Substitutions in an antibody Fv directed at Protein ApaG

Target, Protein ApaG: MVKTHEIARYECETRGVAVRVTPEFLDDQSDPDRQLYMWAYTIEIENRGDETVQLVSRYWLVTDGTGKIETVRGPGVVGEQPVLEPGQRYSYTSGSPLKTPSGFMRGSFEMSLASGSRFDAVIPAFSLDSPYDRTSVH

Starting Fv, with heavy (HC) and light (LC) chains each numbered sequentially: VH: EVQLVQSGAEVKKPGSSVKVSCKASGGTIKIYAISWVRQAPGQGLEWMGVIYPLAGKTNYAQKFQGRVTITADESTSTAYMELSSLRSEDTAVYYCARAEMYRSPLQYWGQGTLVTVSS VL: NFMLTQPHSVSESPGKTVTISCTRSSGSIGSYYVQWYQQRPGSAPTTVIYEDNKPPSGVPDRFSGSIDSSSNSASLTISGLKTEDEADYYCQSGPEDSTSRVFGGGTKLTVL

Predicted complex (target, then binder):
């Protein structure tokens, strides 16, 4: 079966686990007058390896337009800890607000093998861009 | 300045259902997680479930699976919790609480809705 | 599944320091963030510590949180106790194998 793929600017593969990110600025959910800028990001996770893995936890490093950095950890993604057999995919959409019109995110997913061994699948750094960035639009 | 405003107190008979609303004033629910937490009289906090409107996903505590339904109406910035097959032990104050989708803390809480279940 | 166990009550005099414990029954306390909530009678809870040890804006520095891996517990420490600190306090964390939230049983703090 030939799949239709969006061009994912952001992709990493770690030990057979591919992570693709597609960010989208949510103009209708943003309010620049209140310094509120909203993004959705859709993440696709594909197990290209030959062992079943489970997503256990997430780690995020979020940098806003001023260079302020915050880190976040938590179990699963959007309330789930998906199990991916070889060849399986999982996709979800989540959101991030910033007080600045730009920033970026990066991180990792902690994956568990049936053996109980764990490794971090890299989430590629991706930019959070908006039309309100000071360099172009007001 | 975000306020979560819940619907008023309710008195219900065993076997019936209740639907509590939670409206975000001065904000949105679309890109947030909305959790429901209850507190029986003299008891602690008990998490019931969560909705992620942007993701289109819900998760329920095992204890409430099959009896609770959490929904959201993004156009009115309102989340709802419906609990069916009510029993006297469901008498509690029901809270909604908002968190960022990728973070842990329940940062904003509604005022609570007392649901009394009595025969 | 796991439980978070807190003492039922603690008391201490104004100006002193109190520590409220939160012990996790299974899985590592350090695997997921611990939040602490304060609840006064008739009111909704409010956050006093998030992500183990961070106070939100508006919460005084005298509130602090810590994690002790050896006892598999989290602690809320309140120094310089004031009478307005009298409240119920709840810890909260997630299960290791799911994303649901678990609250401790709560601790009533009395300031004498």
């Amino acid at each position: 079966m030939v799949k239709t793929h969006e061009i994912a600017r952001y992709e990493c593969e770690t030990r057979g686990v591919a992570v693709r990110v597609t960010p989208e600025f949510l103009d209708d959910q943003s309010d620049p007058d209140r310094q509120l800028y909203m993004w959705a990001y859709t993440i696709e996770i594909e197990n290209r390896g030959d062992e079943t893995v489970q997503l256990v936890s997430r780690y995020w490093l979020v940098t806003d337009g001023t260079g302020k950095i915050e880190t976040v950890r938590g179990p699963g993604v959007v309330g789930e800890q998906p199990v991916l057999e070889p060849g399986q995919r999982y996709s979800y959409t989540s959101g991030s607000p910033l007080k600045t019109p730009s920033g970026f995110m990066r991180g990792s997913f902690e994956m568990s093998l049936a053996s109980g061994s764990r490794f971090d699948a890299v989430i590629p750094a991706f930019s959070l861009d908006s039309p309100y960035d000071r360099t172009s639009v007001h | 300045e975000v306020q979560l405003v819940q619907s008023g107190a309710e008195v219900k008979k065993p076997g019936s259902s209740v639907k509590v609303s939670c409206k975000a004033s001065g904000g949105t629910i679309k890109i947030y997680a909305i959790s429901w937490v209850r507190q029986a009289p003299g008891q602690g906090l008990e998490w019931m479930g969560v909705i992620y409107p942007l993701a289109g996903k819900t998760n329920y505590a095992q204890k409430f699976q099959g009896r609770v339904t959490i929904t959201a109406d993004e156009s009115t910035s309102t989340a709802y919790m419906e609990l069916s097959s009510l029993r006297s032990e469901d008498t509690a104050v029901y809270y909604c609480a908002r968190a960022e989708m990728y973070r842990s803390p329940l940062q904003y809480w509604g005022q609570g809705t007392l649901v009394t279940v009595s025969s | 599944n796991f439980m978070l166990t807190q003492p039922h009550s603690v008391s201490e005099s104004p100006g002193k320091t109190v520590t409220i414990s939160c012990t996790r029954s299974s899985g590592s306390i350090g695997s997921y963030y611990v939040q602490w909530y304060q609840q006064r009678p008739g009111s909704a809870p409010t956050t006093v510590i998030y992500e183990d040890n961070k106070p939100p804006s508006g919460v005084p520095d005298r509130f602090s949180g810590s994690i002790d891996s050896s006892s598999n517990s989290a602690s809320l420490t309140i120094s310089g106790l004031k009478t307005e600190d009298e409240a119920d306090y709840y810890c909260q964390s997630g299960p290791e194998d799911s994303t649901s939230r678990v609250f401790g049983g709560g601790t009533k703090l009395t300031v004498l």

All structures and binding effects described here are computed predictions, not measurements.

The first mutant, HC Tyr52Leu, is predicted to bind much more weakly than the starting design. Tyr52, in CDR-H2, lies against ApaG Val78 and Gly79, and the mutant cannot be placed reliably on the target. A flat aromatic ring probably covers this loop better than a branched aliphatic side chain.

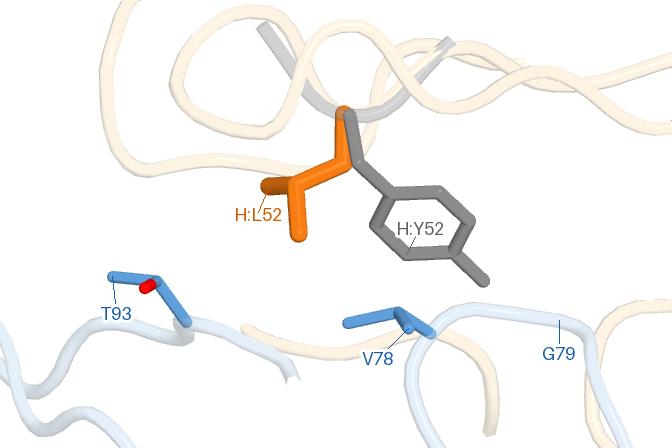
HC Tyr52Leu overlaid on the earlier pose, with the old side chain gray, the new one orange and ApaG Val78, Gly79 and Thr93 blue. Only one of the repeated predictions is pictured each time, with dashes for its possible hydrogen bonds; some don't hold up in repeat predictions, and the text doesn't count them.

LC Ser98Pro, in CDR-L3, is predicted to be strongly deleterious. Ser98 makes a backbone hydrogen bond to ApaG Gln81, whereas the proline mutant has no well-defined binding mode. Proline restricts the backbone and may distort the loop.

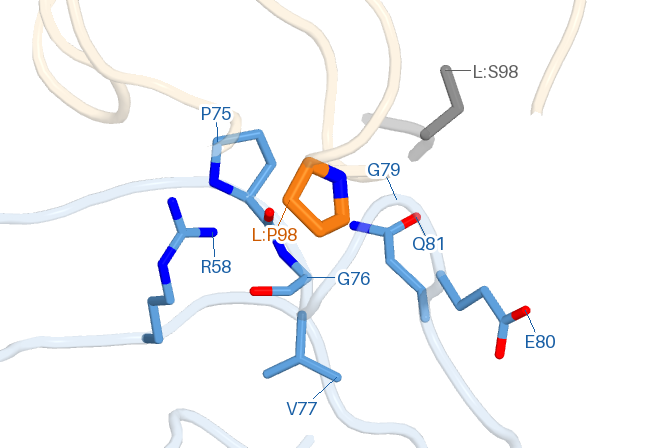
LC Ser98Pro overlaid on the earlier pose near ApaG Pro75, Gly79, Glu80 and Gln81.

The adjacent substitution LC Asp97Asn is predicted to destabilize the starting complex severely. Asp97 only grazes ApaG Gln81, yet replacing its carboxylate with a neutral amide leaves no dependable model of the complex. The contacts do not explain so large an effect.

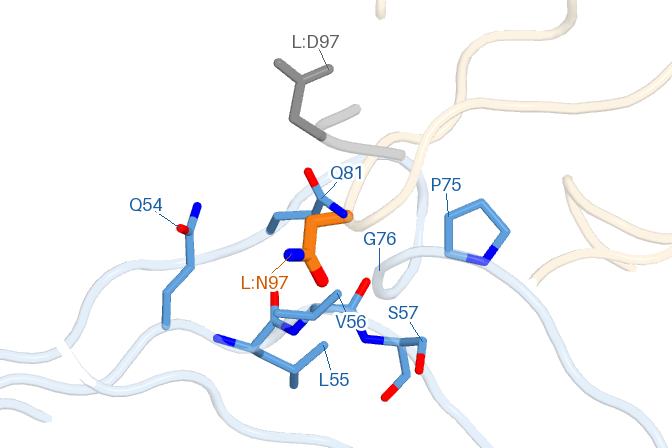
LC Asp97Asn overlaid on the earlier pose near ApaG Val56, Ser57, Pro75 and Gln81.

LC Ser98Asp is predicted to be neutral and is not carried forward. The backbone hydrogen bond to ApaG Gln81 gives way to marginal contact with ApaG Pro75 and Gln81. That bond therefore appears dispensable, which points to loop shape as the likelier problem with proline.

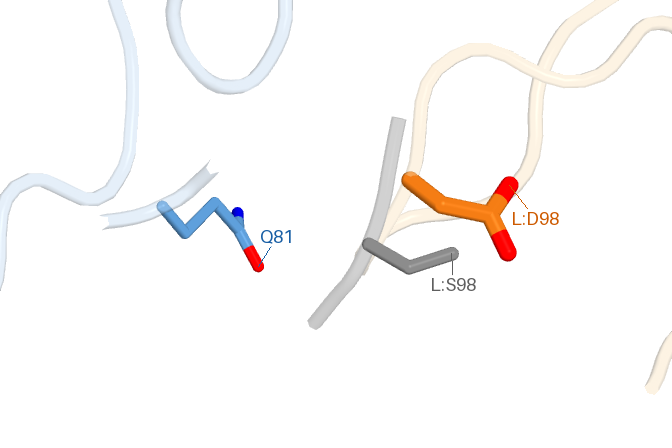
LC Ser98Asp beside ApaG Gln81.

With HC Tyr32Ala, in CDR-H1, the Fv is predicted to bind far more weakly. The tyrosine rests on ApaG Met38, while alanine makes no lasting contact with the target. The Fv also shifts, and HC Tyr102 in CDR-H3 loses its contact with ApaG Val62. The ring thus seems both to cover a hydrophobic side chain and to help orient the antibody.

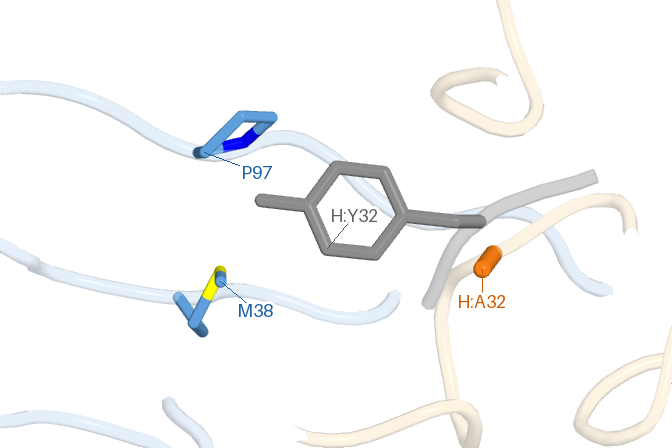
HC Tyr32Ala with ApaG Met38 and Pro97.

LC Glu96Phe, in CDR-L3, is predicted to be highly deleterious. Glu96 forms a backbone hydrogen bond to ApaG Gln81, and the mutant yields no trustworthy pose. A backbone contact does not by itself explain a side-chain preference, although a bulky hydrophobic ring could alter the conformation of the loop.

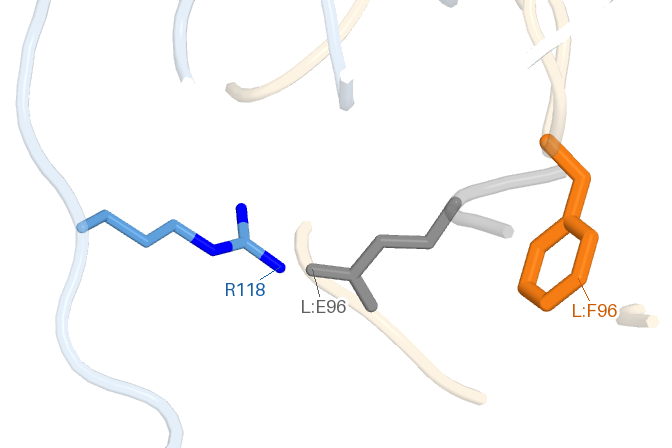
LC Glu96Phe overlaid on the earlier pose with ApaG Arg118.

In CDR-L1, LC Tyr32Met is predicted to destabilize the complex greatly. Tyr32 sits against ApaG Gly74 and Pro75, and with methionine the placement of the Fv becomes uncertain. Aromatic rings stack well on proline and on exposed glycine backbone, a fit that a flexible chain probably cannot reproduce.

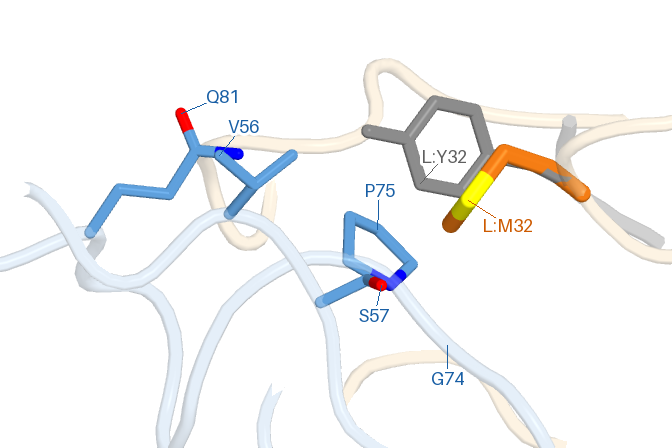
LC Tyr32Met overlaid on the earlier pose near ApaG Ser57, Gly74 and Pro75.

The CDR-H2 mutant HC Ala55Leu is predicted to bind much more weakly. Ala55 contacts ApaG Val78, and no reliable complex emerges with leucine. Although both side chains are hydrophobic, there may be room for little more than a methyl group, since HC Tyr52 and Lys57 meet the same valine.

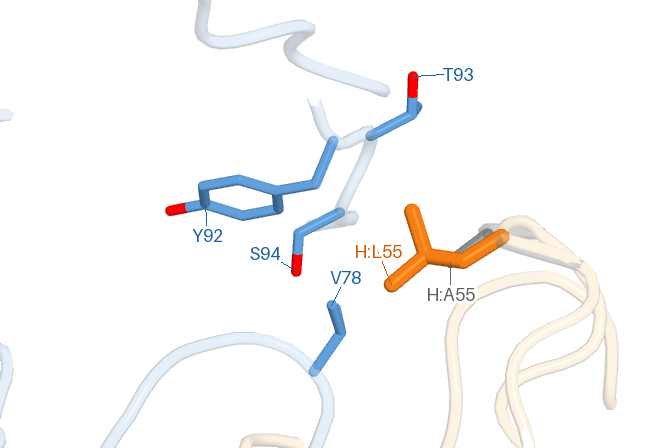
HC Ala55Leu overlaid on the earlier pose near ApaG Val78, Tyr92, Thr93 and Ser94.

For LC Asp97Thr, the predicted effect is strongly deleterious. As with asparagine, the binding mode becomes ill-defined, which the faint contact of Asp97 with ApaG Gln81 cannot account for. Both substitutions remove a negative charge, so the carboxylate may support CDR-L3 indirectly in the starting design, which is still the best design so far.

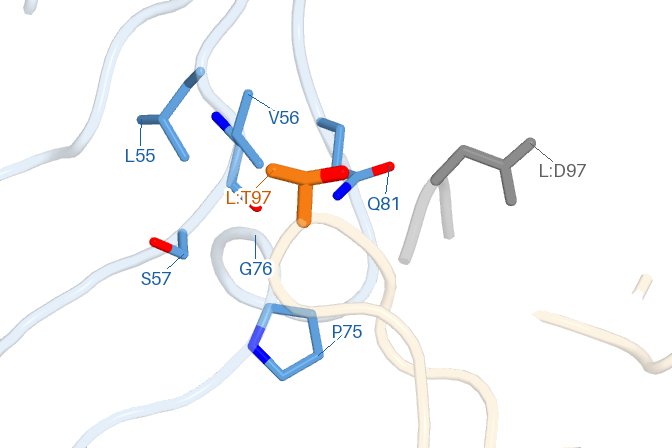
LC Asp97Thr overlaid on the earlier pose near ApaG Val56, Ser57, Pro75 and Gln81.

HC Ile31Val, in CDR-H1, is predicted to bind more tightly and becomes the best design so far. Isoleucine contacts ApaG Met38; valine keeps that contact and also meets Gln29 in a target helix. Valine is still hydrophobic and beta-branched but is one carbon smaller, which may let the loop settle closer to the helix. Subsequent mutants carry this substitution.

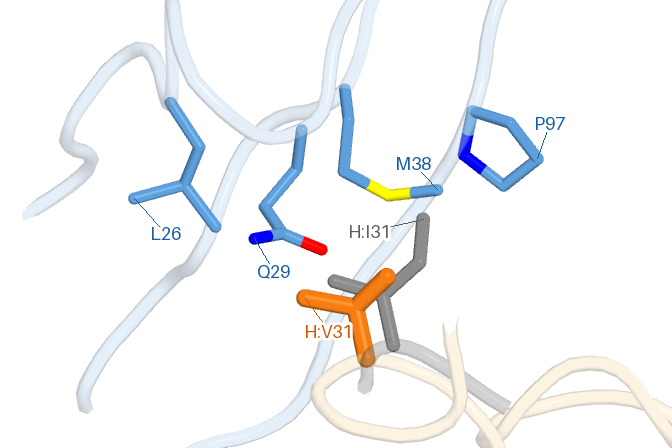
HC Ile31Val with ApaG Leu26, Gln29, Met38 and Pro97.

On this background, HC Thr28Val is predicted to be neutral, and threonine is retained. This CDR-H1 residue hydrogen-bonds to ApaG Gln29, whereas valine, similar in shape but lacking the hydroxyl, only brushes it. Elsewhere, LC Thr99 loses its packing with ApaG Pro75 and Gly79 and its hydrogen bond to the Gly79 backbone, while LC Ser98 gains contact with ApaG Pro75. The lost interactions may contribute little, or the new one may offset them.

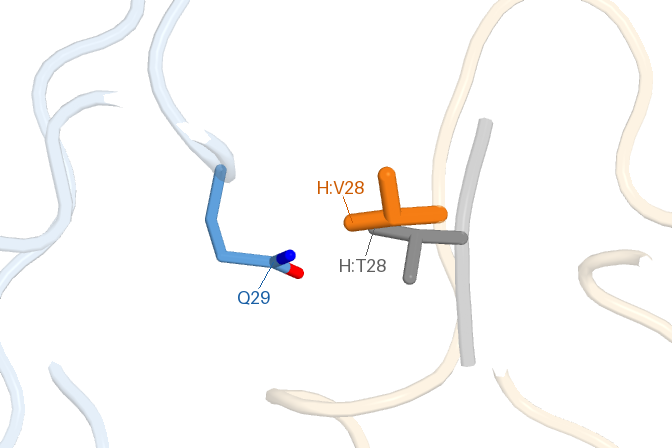
HC Thr28Val beside ApaG Gln29.

HC Tyr52Val is predicted to be severely deleterious relative to the best design so far. The ring covering ApaG Val78 and Gly79 is removed, and the mutant cannot be positioned with confidence. Together with the leucine result, this suggests that hydrophobicity alone is insufficient and that the reach or flat face of tyrosine matters.

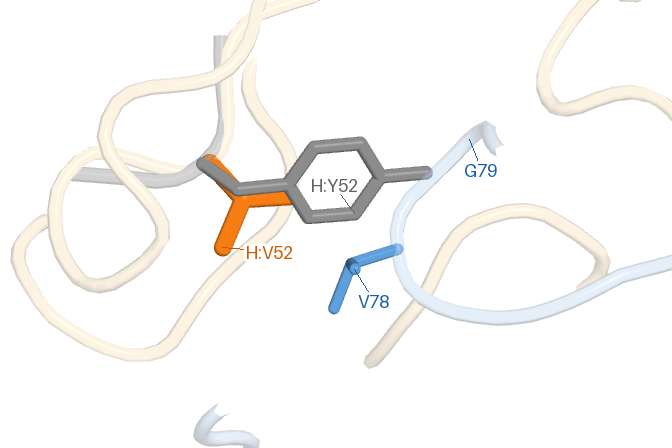
HC Tyr52Val overlaid on the earlier pose near ApaG Val78 and Gly79.

The CDR-H2 substitution HC Lys57Asp is predicted to destabilize the complex markedly. Lys57 lies along ApaG Val78 and Glu80 and forms a salt bridge with the latter; the mutant has no credible pose. Aspartate is shorter and carries the same charge as the glutamate, so it probably sacrifices packing and turns attraction into repulsion.

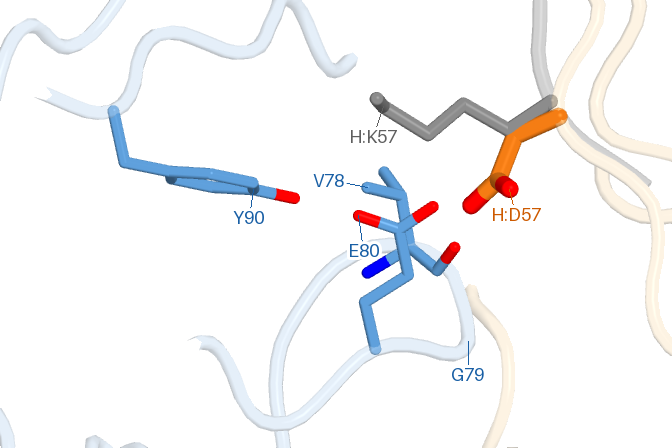
HC Lys57Asp overlaid on the earlier pose near ApaG Val78, Gly79, Glu80 and Tyr90.

LC Tyr33Asn, in CDR-L1, is predicted to be beneficial and joins HC Ile31Val in the best design so far. Before the substitution, the tyrosine only packs against ApaG Arg73. Asparagine contacts both Val72 and Arg73 of the target and hydrogen-bonds to the Arg73 backbone through its main chain and its side chain. A compact amide plausibly lets the loop pair more closely with this target strand. In addition, LC Tyr32 gains contact with ApaG Ser57, and LC Thr99 with ApaG Glu80. LC Glu51 comes close to the like-charged ApaG Glu70, a possible cost that the gains appear to outweigh.

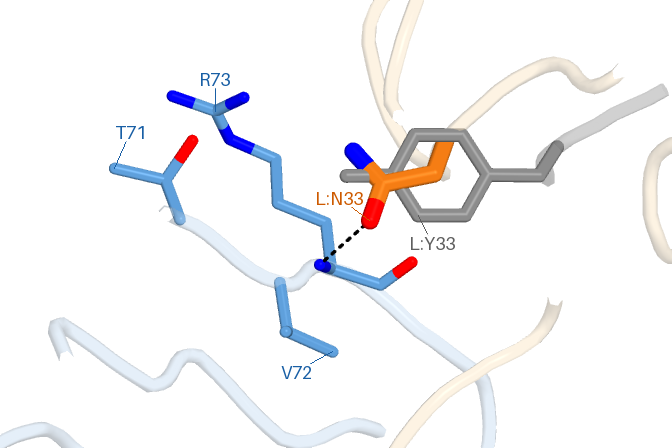
LC Tyr33Asn with ApaG Thr71, Val72 and Arg73.

Introduced into this double mutant, LC Asp97Asn is predicted to be neutral and is not kept. Aspartate and asparagine each make only glancing contact with ApaG Gln81. The same substitution is predicted to be strongly deleterious in the starting design, so any need for the carboxylate depends on context. A better-anchored interface may tolerate the change, but the local contacts do not establish why.

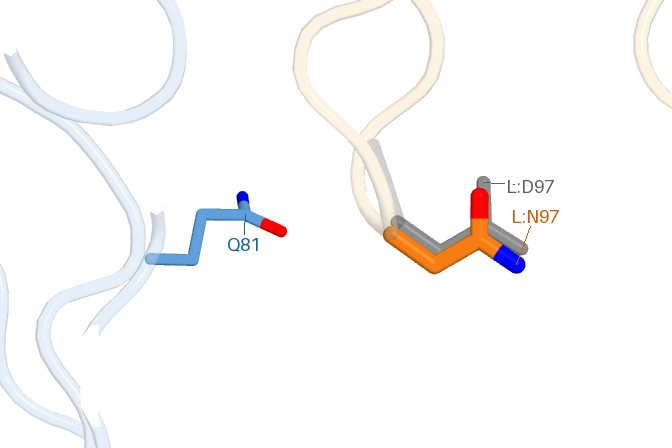
LC Asp97Asn beside ApaG Gln81.

The best design overall is HC Ile31Val + LC Tyr33Asn. Its interface is modelled with confidence, and it is predicted to bind far more tightly than the starting Fv.

Final sequence: VH: EVQLVQSGAEVKKPGSSVKVSCKASGGTIKVYAISWVRQAPGQGLEWMGVIYPLAGKTNYAQKFQGRVTITADESTSTAYMELSSLRSEDTAVYYCARAEMYRSPLQYWGQGTLVTVSS VL: NFMLTQPHSVSESPGKTVTISCTRSSGSIGSYNVQWYQQRPGSAPTTVIYEDNKPPSGVPDRFSGSIDSSSNSASLTISGLKTEDEADYYCQSGPEDSTSRVFGGGTKLTVL

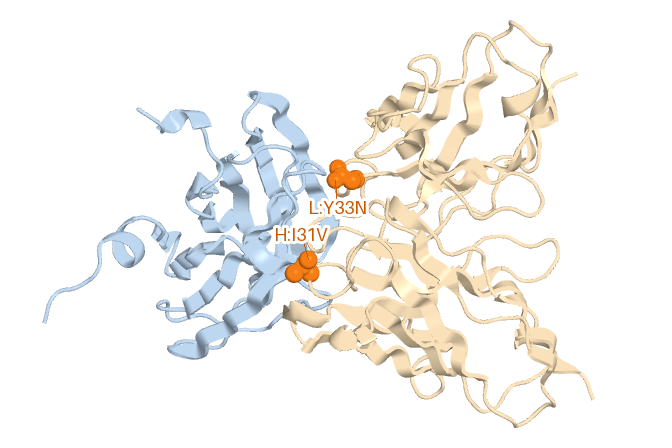
The whole complex, with ApaG pale blue, the Fv pale orange and the HC Ile31Val + LC Tyr33Asn side chains as orange spheres.

Against ApaG, the predictions favor tyrosine at HC 52 over target Val78 and Gly79, at HC 32 on target Met38, and at LC 32 against target Gly74 and Pro75. They favor compact residues beside these rings: valine at HC 31 against ApaG Gln29 and Met38, alanine at HC 55 on ApaG Val78, and asparagine at LC 33 to hydrogen-bond with the ApaG Arg73 backbone. Lysine is preferred at HC 57, opposite ApaG Glu80. In CDR-H3, HC Tyr102 lies against ApaG Trp60, Val62, Val72, Ser96 and Met105, and HC Arg103 forms a salt bridge with ApaG Glu70; both appear central, although no mutant tests them.

The predictions disfavor aliphatic replacements for the tested tyrosines at HC 32, HC 52 and LC 32, added bulk at HC 55, a negative charge at HC 57, phenylalanine at LC 96 and proline at LC 98. They tolerate valine at HC 28 and aspartate at LC 98 without gain. At LC 97 they leave aspartate as the safer choice, because asparagine is tolerated in the double mutant but not in the starting design.